# A nanobody against a four-helix bundle, mutation by mutation

The starting design was a 116-residue nanobody, modelled against a four-helix bundle protein from Bacteroidota. It sat across a target loop and the neighbouring helices, using both its framework and its three binding loops, the CDRs. All structures and binding effects described here come from computation, not measurement.

Target sequence: MENTGNRIVDISFEFALNVIKFTEMLEDQRIYRLADQLWRSGTSIGANIEEAQCAETRLDFIHKLKIAAKECEETSYWLKICRRHERYPFDESLWQQNEEIKRILSAIIGTSRRRLNNRNRKQ

Starting nanobody: EVQLVESGGGLVQPGRSLTLSCAASGFTFSISQMGWYRQAPGKQRELVAAIKWIVTIYADSVKGRFTISRDNAKNSIYLQMNSLRPEDTALYYCAANIYGDPVSYWGQGTQVTVSS

In silico complex, binder last:
């Protein structure tokens, strides 16, 4: 995967690939239901971030990023189950990557909301 | 206090073998997840192998070449690395996920360099 120079796009794509790798490890151990849920939520983060790059309005951009942020929270939930379940392996690097994406999304959404509010006030 | 001490890293030629060790203390070892992660320059840290209870998992890139094992009597895990490749060059970290503790613990890392 080639680096696009857009940090959130790049790291969310690499995260999706890392989620796929980890869920394949879970499937090798017959942990199918969790793997399926984690696969879907983890790869949806980057998919929504990509859609945000094509947004026509600032409001649409914010909306798409909020969807990605919700997928990060769901991903956290499945990873917490891995951590707490006595027989499900846990990938700490995947956890840290998801936490980083959450922080970056929060910052981008915050900045975008301030710019939207400033525009509305001037109108 | 939780301590994880890696050893066994070094410079080896491609195709050779190396065994990493991680000695653990300060927690209930037998019920914790123990694992090996690696980080190559410019890359993200990745899971190499983990053992939790009787379950082992491996990154696809190391399956059939690397084996994780655990010795509860010595509070230690090992990573037997066979058929080493230049792509295996990285700083290897031991990590613990202690049952009931949301904090993960890391060793200092041991360097493995696979080069002619």
């Amino acid at each position: 995967m080639e680096n696009t120079g857009n940090r959130i796009v790049d790291i969310s794509f690499e995260f999706a690939l890392n989620v796929i790798k980890f869920t394949e490890m879970l499937e090798d151990q017959r942990i199918y239901r969790l793997a399926d849920q984690l696969w879907r939520s983890g790869t949806s983060i980057g998919a929504n971030i990509e859609e945000a790059q094509c947004a026509e309005t600032r409001l649409d951009f914010i909306h798409k990023l909020k969807i990605a942020a919700k997928e990060c929270e769901e991903t956290s939930y499945w990873l917490k189950i891995c951590r707490r379940h006595e027989r499900y392996p846990f990938d700490e690097s995947l956890w840290q990557q998801n936490e980083e994406i959450k922080r970056i999304l929060s910052a981008i959404i915050g900045t975008s909301r301030r710019r939207l509010n400033n525009r509305n006030r001037k109108q | 206090e939780v301590q994880l001490v890696e050893s066994g890293g070094g410079l080896v030629q491609p195709g050779r073998s190396l065994t990493l060790s991680c000695a653990a203390s300060g927690f209930t070892f037998s019920i914790s997840q123990m694992g090996w992660y690696r980080q190559a320059p410019g890359k993200q840290r990745e899971l190499v192998a983990a053992i939790k209870w009787i379950v082992t998992i491996y990154a696809d890139s190391v399956k059939g070449r690397f084996t994780i094992s655990r010795d509860n009597a010595k509070n230690s895990i090992y990573l037997q690395m066979n058929s080493l490749r230049p792509e295996d060059t990285a700083l290897y970290y031991c990590a613990a996920n202690i049952y009931g503790d949301p904090v993960s613990y890391w060793g200092q890392g041991t360097q493995v360099t696979v080069s002619s």

Residues are numbered sequentially along each chain, not by an antibody scheme. The binder's K52 hydrogen-bonded to the backbone in and beside the target loop spanning H85 to D91, while its Q33, V55, I57 and N97 gathered around that loop's P89 and F90. From the framework, L47 rested against the target's F22 and D91, and K63 formed a salt bridge with its D28. Each mutant was made from, and compared with, the best design so far: the incumbent.

## D101E

The mutation D101E lengthened an acidic side chain in CDR3, and predicted affinity held steady. Aspartate and glutamate alike only grazed the target's R83. Elsewhere, the binder's L47 lost its packing against the target's F22, and its P102 lost a hydrogen bond to R83, at no evident net cost. The starting design remained the incumbent.

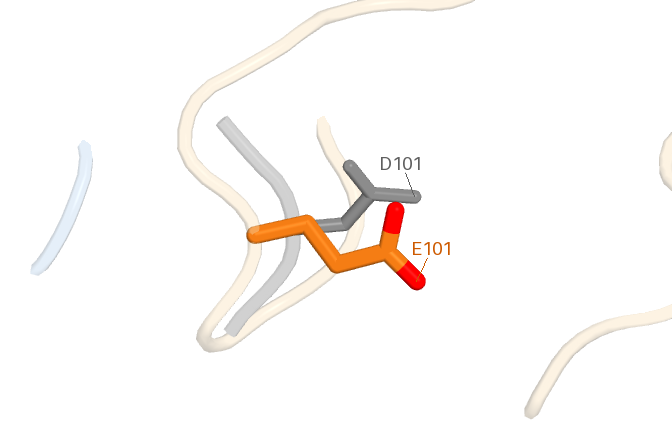
The binder's D101E, with the old side chain in gray and the new in orange; target residues, blue when shown, are too distant to appear here. Dashes in these pictures mark polar contacts in a single prediction; the discussion ignores those that don't recur across predictions.

## N97F

N97F, also in CDR3, was predicted to be a major setback. Asparagine had packed against the target's F90, but the phenylalanine mutant could not be placed reliably on the target. The aromatic ring may have been too bulky for the available space.

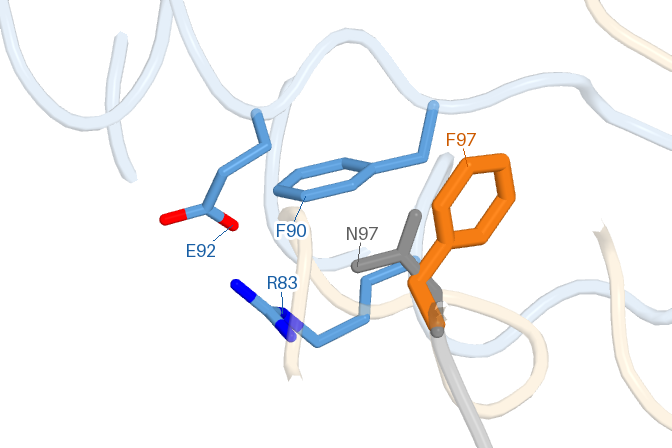
N97F overlaid on the incumbent's pose, with the target's R83, F90 and E92.

## Y58P

For Y58P in CDR2, the computed verdict on binding was strongly unfavorable. Tyrosine had only brushed the target's M25, yet the mutant had no dependable binding pose. Proline restricts the backbone and removes its amide hydrogen, so it may have distorted the strand carrying the binder's I57.

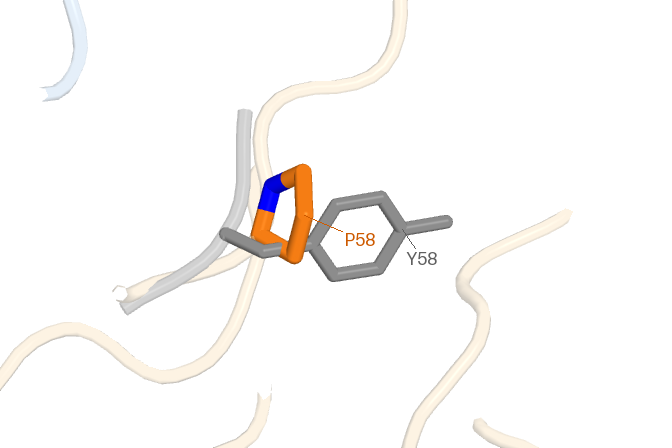
Y58P overlaid on the incumbent's pose, with no target residue near enough to draw.

## S104L

In predicted binding, the S104L mutant fell far short of the incumbent. This CDR3 serine had hydrogen-bonded to the target's R83 and E92 and packed against the latter. No convincing complex emerged with leucine, plausibly because it put a larger, nonpolar group where a hydroxyl had served charged partners.

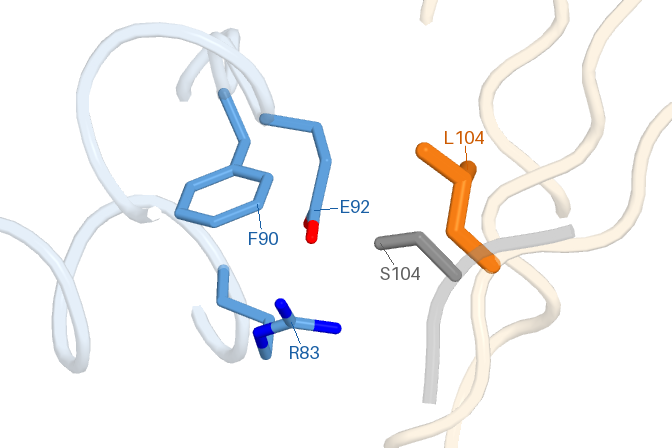
S104L beside the target's R83, F90 and E92.

## N97I

With N97I, the nanobody was expected to bind much more tightly. Isoleucine kept asparagine's contact with the target's F90 and added packing against R83. Elsewhere, the binder's Y37 gained a hydrogen bond to the target's D91, while its I57 lost contact with Q29.

An arginine has a hydrocarbon stem beneath its charged tip, so R83 and F90 together can offer a greasy surface. Isoleucine probably suited it without bringing phenylalanine's bulk. This mutant became the incumbent.

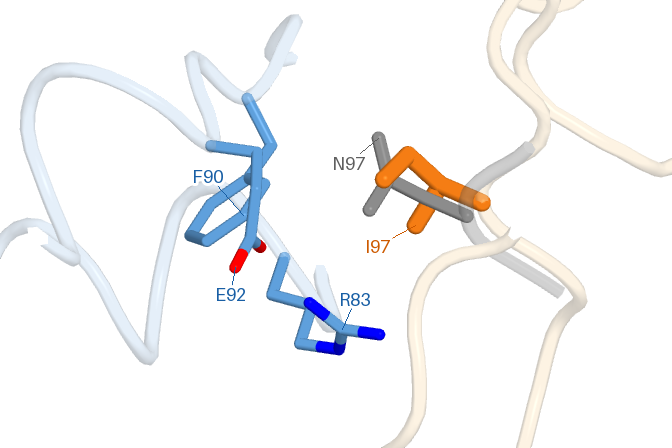
N97I beside the target's R83, F90 and E92.

## I54E

I54E placed a charge in CDR2, and predicted affinity rose. Neither residue made a lasting contact with the target, so the contacts do not explain the gain, though glutamate is generally more at home in water than isoleucine. The mutation was carried forward with N97I.

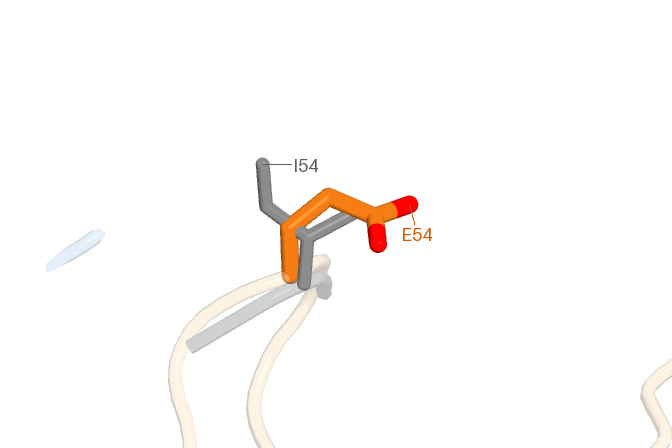
I54E, with no target residue near enough to draw.

## W53H

Next door in CDR2, W53H was a predicted improvement. Both tryptophan and histidine packed against the target's E86. A smaller, more polar ring may be a better neighbour for glutamate, although no new contact confirmed this. The incumbent now carried N97I, I54E and W53H.

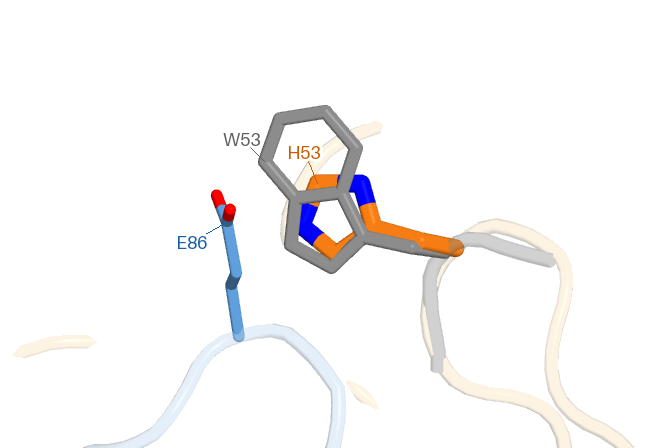
W53H beside the target's E86.

## Y58F

The modelled verdict on Y58F was neutral. Phenylalanine skimmed the target's M25 just as tyrosine had, suggesting that the hydroxyl contributed little and that proline's problem lay in the backbone or the missing ring. The incumbent kept tyrosine.

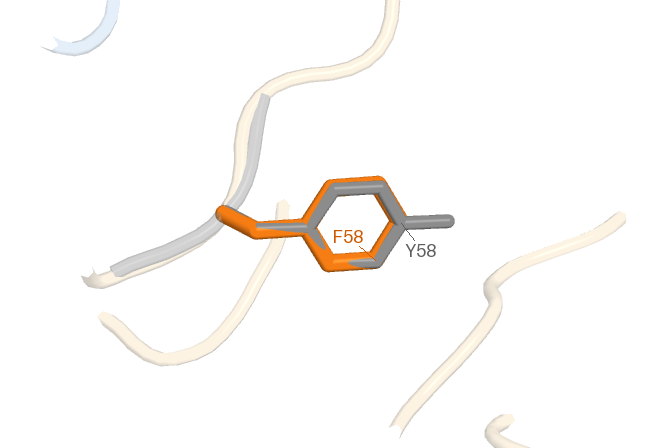
Y58F, with no target residue close enough to appear.

## I57A

The I57A mutant badly underperformed the incumbent in computed binding. In the incumbent, this CDR2 isoleucine lay against the target's F22, M25 and P89, a hydrophobic patch joining helix and loop. Alanine's methyl group was probably too short to cover it, and the mutant found no reliable pose.

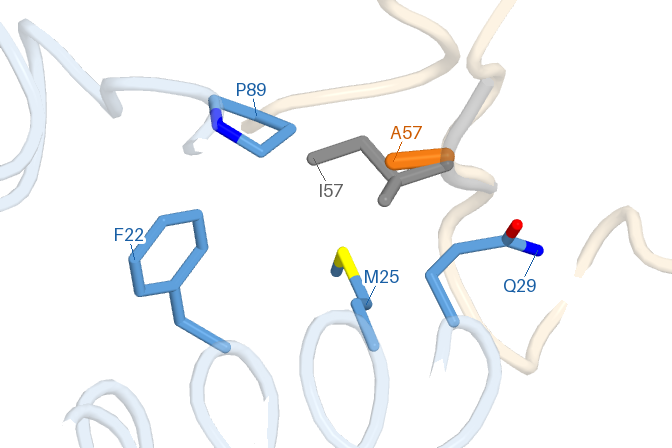
I57A overlaid on the incumbent's pose, with the target's F22, M25, Q29 and P89.

## T56S

With T56S, the nanobody was predicted to bind about as before. This CDR2 position hydrogen-bonded to the target's Q29 through its backbone, which serine did too. Threonine's extra methyl group seemed dispensable, but the incumbent stayed unchanged.

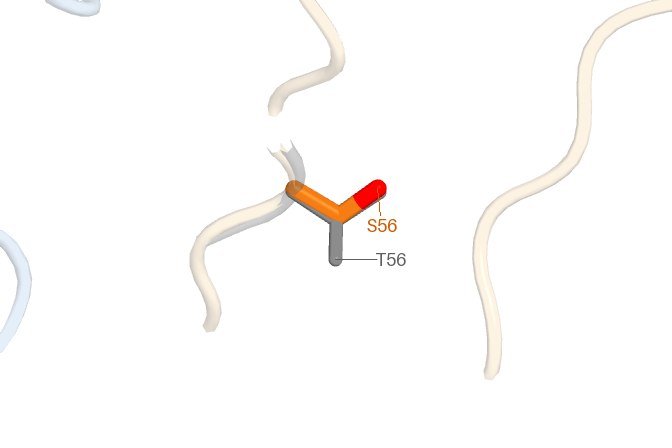
T56S, with no target residue close enough to be drawn.

## I97S

I97S gave CDR3 a small polar side chain, and modelled affinity fell sharply. Where isoleucine had packed against the target's R83 and F90, serine hardly reached either. Among other shifts, hydrogen bonds from the binder's Y37 to the target's D91 and from its D101 backbone to R83 disappeared. Taken with asparagine and phenylalanine, the result suggested that this position needs a medium-sized hydrophobic residue.

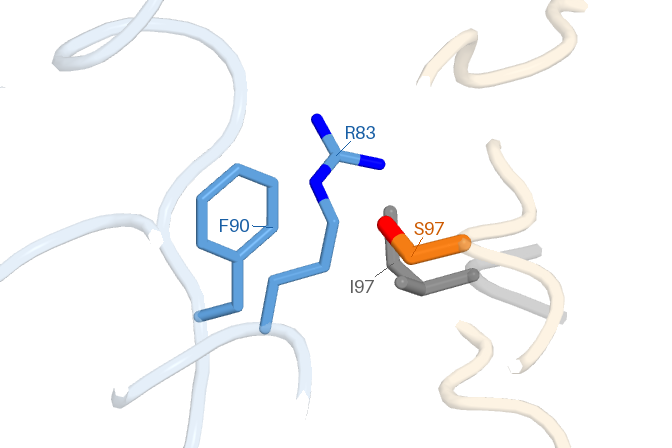
I97S beside the target's R83 and F90.

## Q33T

Q33T in CDR1 was, by prediction, a large step backward. Glutamine had lain against the target's P89 and F90 and hydrogen-bonded to the F90 backbone. Threonine made no persistent contact, presumably for lack of reach. The losses extended to the binder's Y37, L47 and V55, which let go of the target's D91, F22 and R87, respectively.

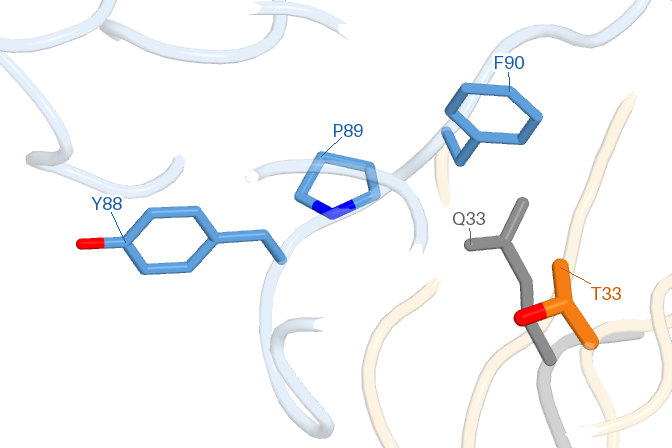
Q33T beside the target's Y88, P89 and F90.

## K52A

For K52A in CDR2, the binding prediction was heavily unfavorable. Lysine had hydrogen-bonded to the backbone of the target's C82, R83, H85 and Y88 while packing against E86 and Y88. A positive amino group suits the carbonyl oxygens left exposed where a helix ends. Alanine offers them nothing, which likely explains why no trustworthy complex was found.

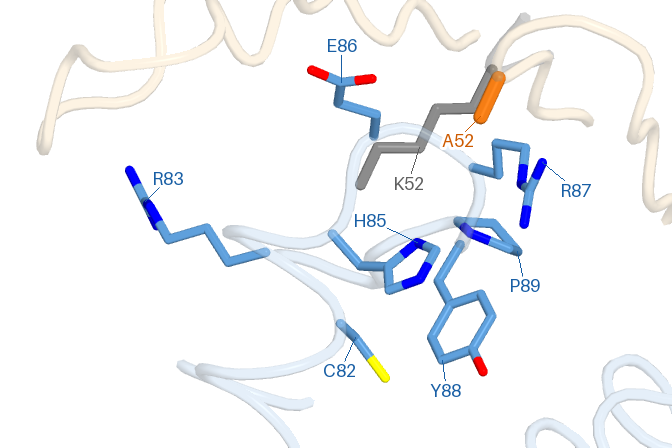
K52A with the target's C82, R83 and H85 through P89.

## K52L

The K52L mutant trailed far behind the incumbent in predicted binding. Leucine retains much of lysine's hydrocarbon bulk, but its side chain cannot hydrogen-bond to the target backbone. It too gave no settled pose, suggesting that greasy bulk could not replace the charged tip.

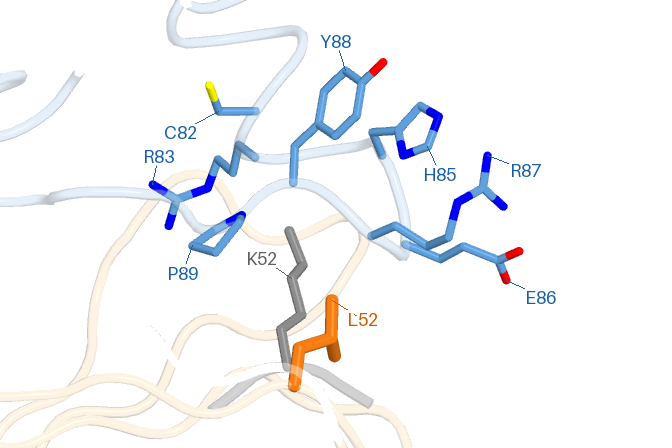
K52L overlaid on the incumbent's pose, with the target's C82, R83 and H85 through P89.

## K52Y

With K52Y, the nanobody was expected to bind far more weakly. Its placement on the target was again uncertain. Tyrosine can donate a hydrogen bond, but a neutral hydroxyl on a rigid ring was apparently no substitute for lysine's flexible reach into the target loop.

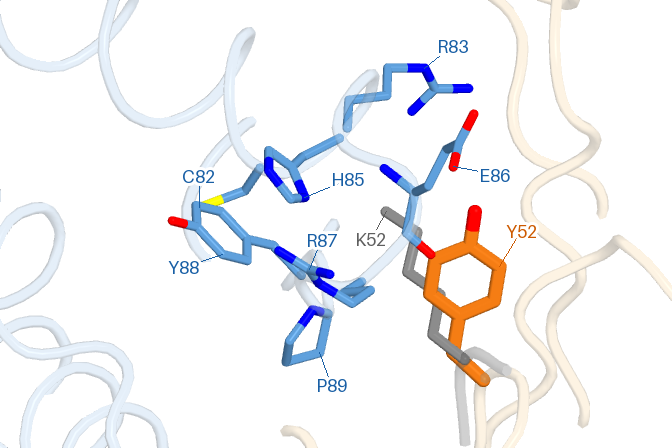
K52Y with the target's C82, R83 and H85 through P89.

## P102Q

P102Q removed the proline from CDR3, and computed affinity dropped steeply. Proline's backbone had hydrogen-bonded to the target's R83, whereas the mutant yielded no credible complex. Glutamine has the same backbone carbonyl, so the loss may reflect proline's role in holding the loop in shape.

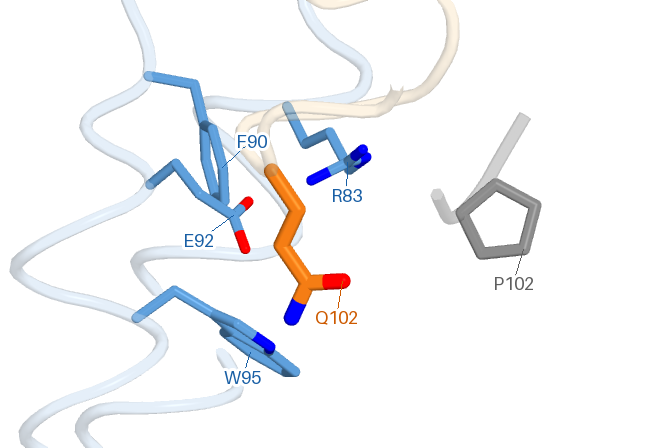
P102Q overlaid on the incumbent's pose, with the target's R83, F90, E92 and W95.

## V55E

V55E in CDR2 was modelled as a severe setback. Valine had nestled against the target's Q29, R87 and P89, while glutamate kept only a glancing contact with Q29 and formed no salt bridge with R87. The binder's L47 and I57 also came away from the target's F22. Unlike neighbouring position 54, this site seemed to need nonpolar packing.

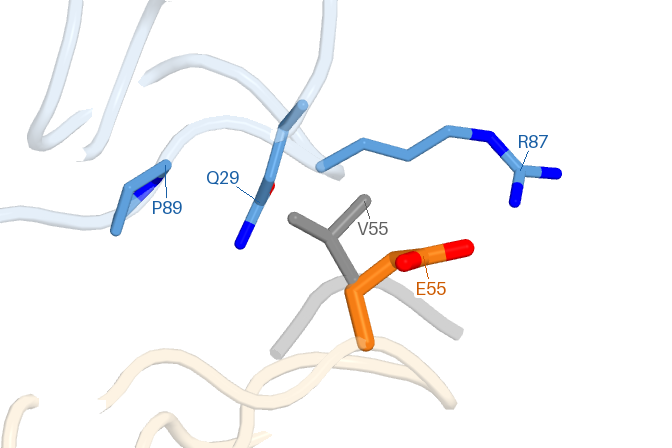
V55E beside the target's Q29, R87 and P89.

## The final design: W53H, I54E and N97I

The best design of the series carried W53H, I54E and N97I. It was predicted to bind far better than the start, with a confidently modelled interface.

Final nanobody: EVQLVESGGGLVQPGRSLTLSCAASGFTFSISQMGWYRQAPGKQRELVAAIKHEVTIYADSVKGRFTISRDNAKNSIYLQMNSLRPEDTALYYCAAIIYGDPVSYWGQGTQVTVSS

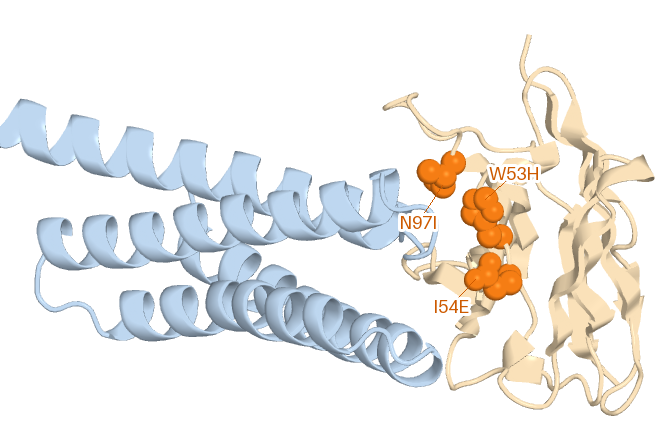
The final complex, with the target in pale blue, the binder in pale orange and the side chains that differ from the start as orange spheres.

## What this target wants from a binder

The predictions favor a binder that hydrogen-bonds to the backbone of the target loop and covers the nonpolar surfaces beside it. On the binder, that means lysine at 52 for the backbone where the helix ends, glutamine at 33 to reach the target's F90, and a small hydroxyl at 104 for its R83 and E92. For packing, they favor branched hydrophobic residues: isoleucine at 97 against the target's R83 and F90, isoleucine at 57 against F22, M25 and P89, and valine at 55 against Q29, R87 and P89. Proline is preferred at binder position 102, perhaps for loop shape.

At the binder's margins, histidine at 53 and glutamate at 54 are favored for less certain reasons, and conservative swaps at 56, 58 and 101 make little difference. The predictions argue against replacing K52, shortening 33 or 57, and putting serine or phenylalanine at 97, glutamate at 55, proline at 58, glutamine at 102 or leucine at 104.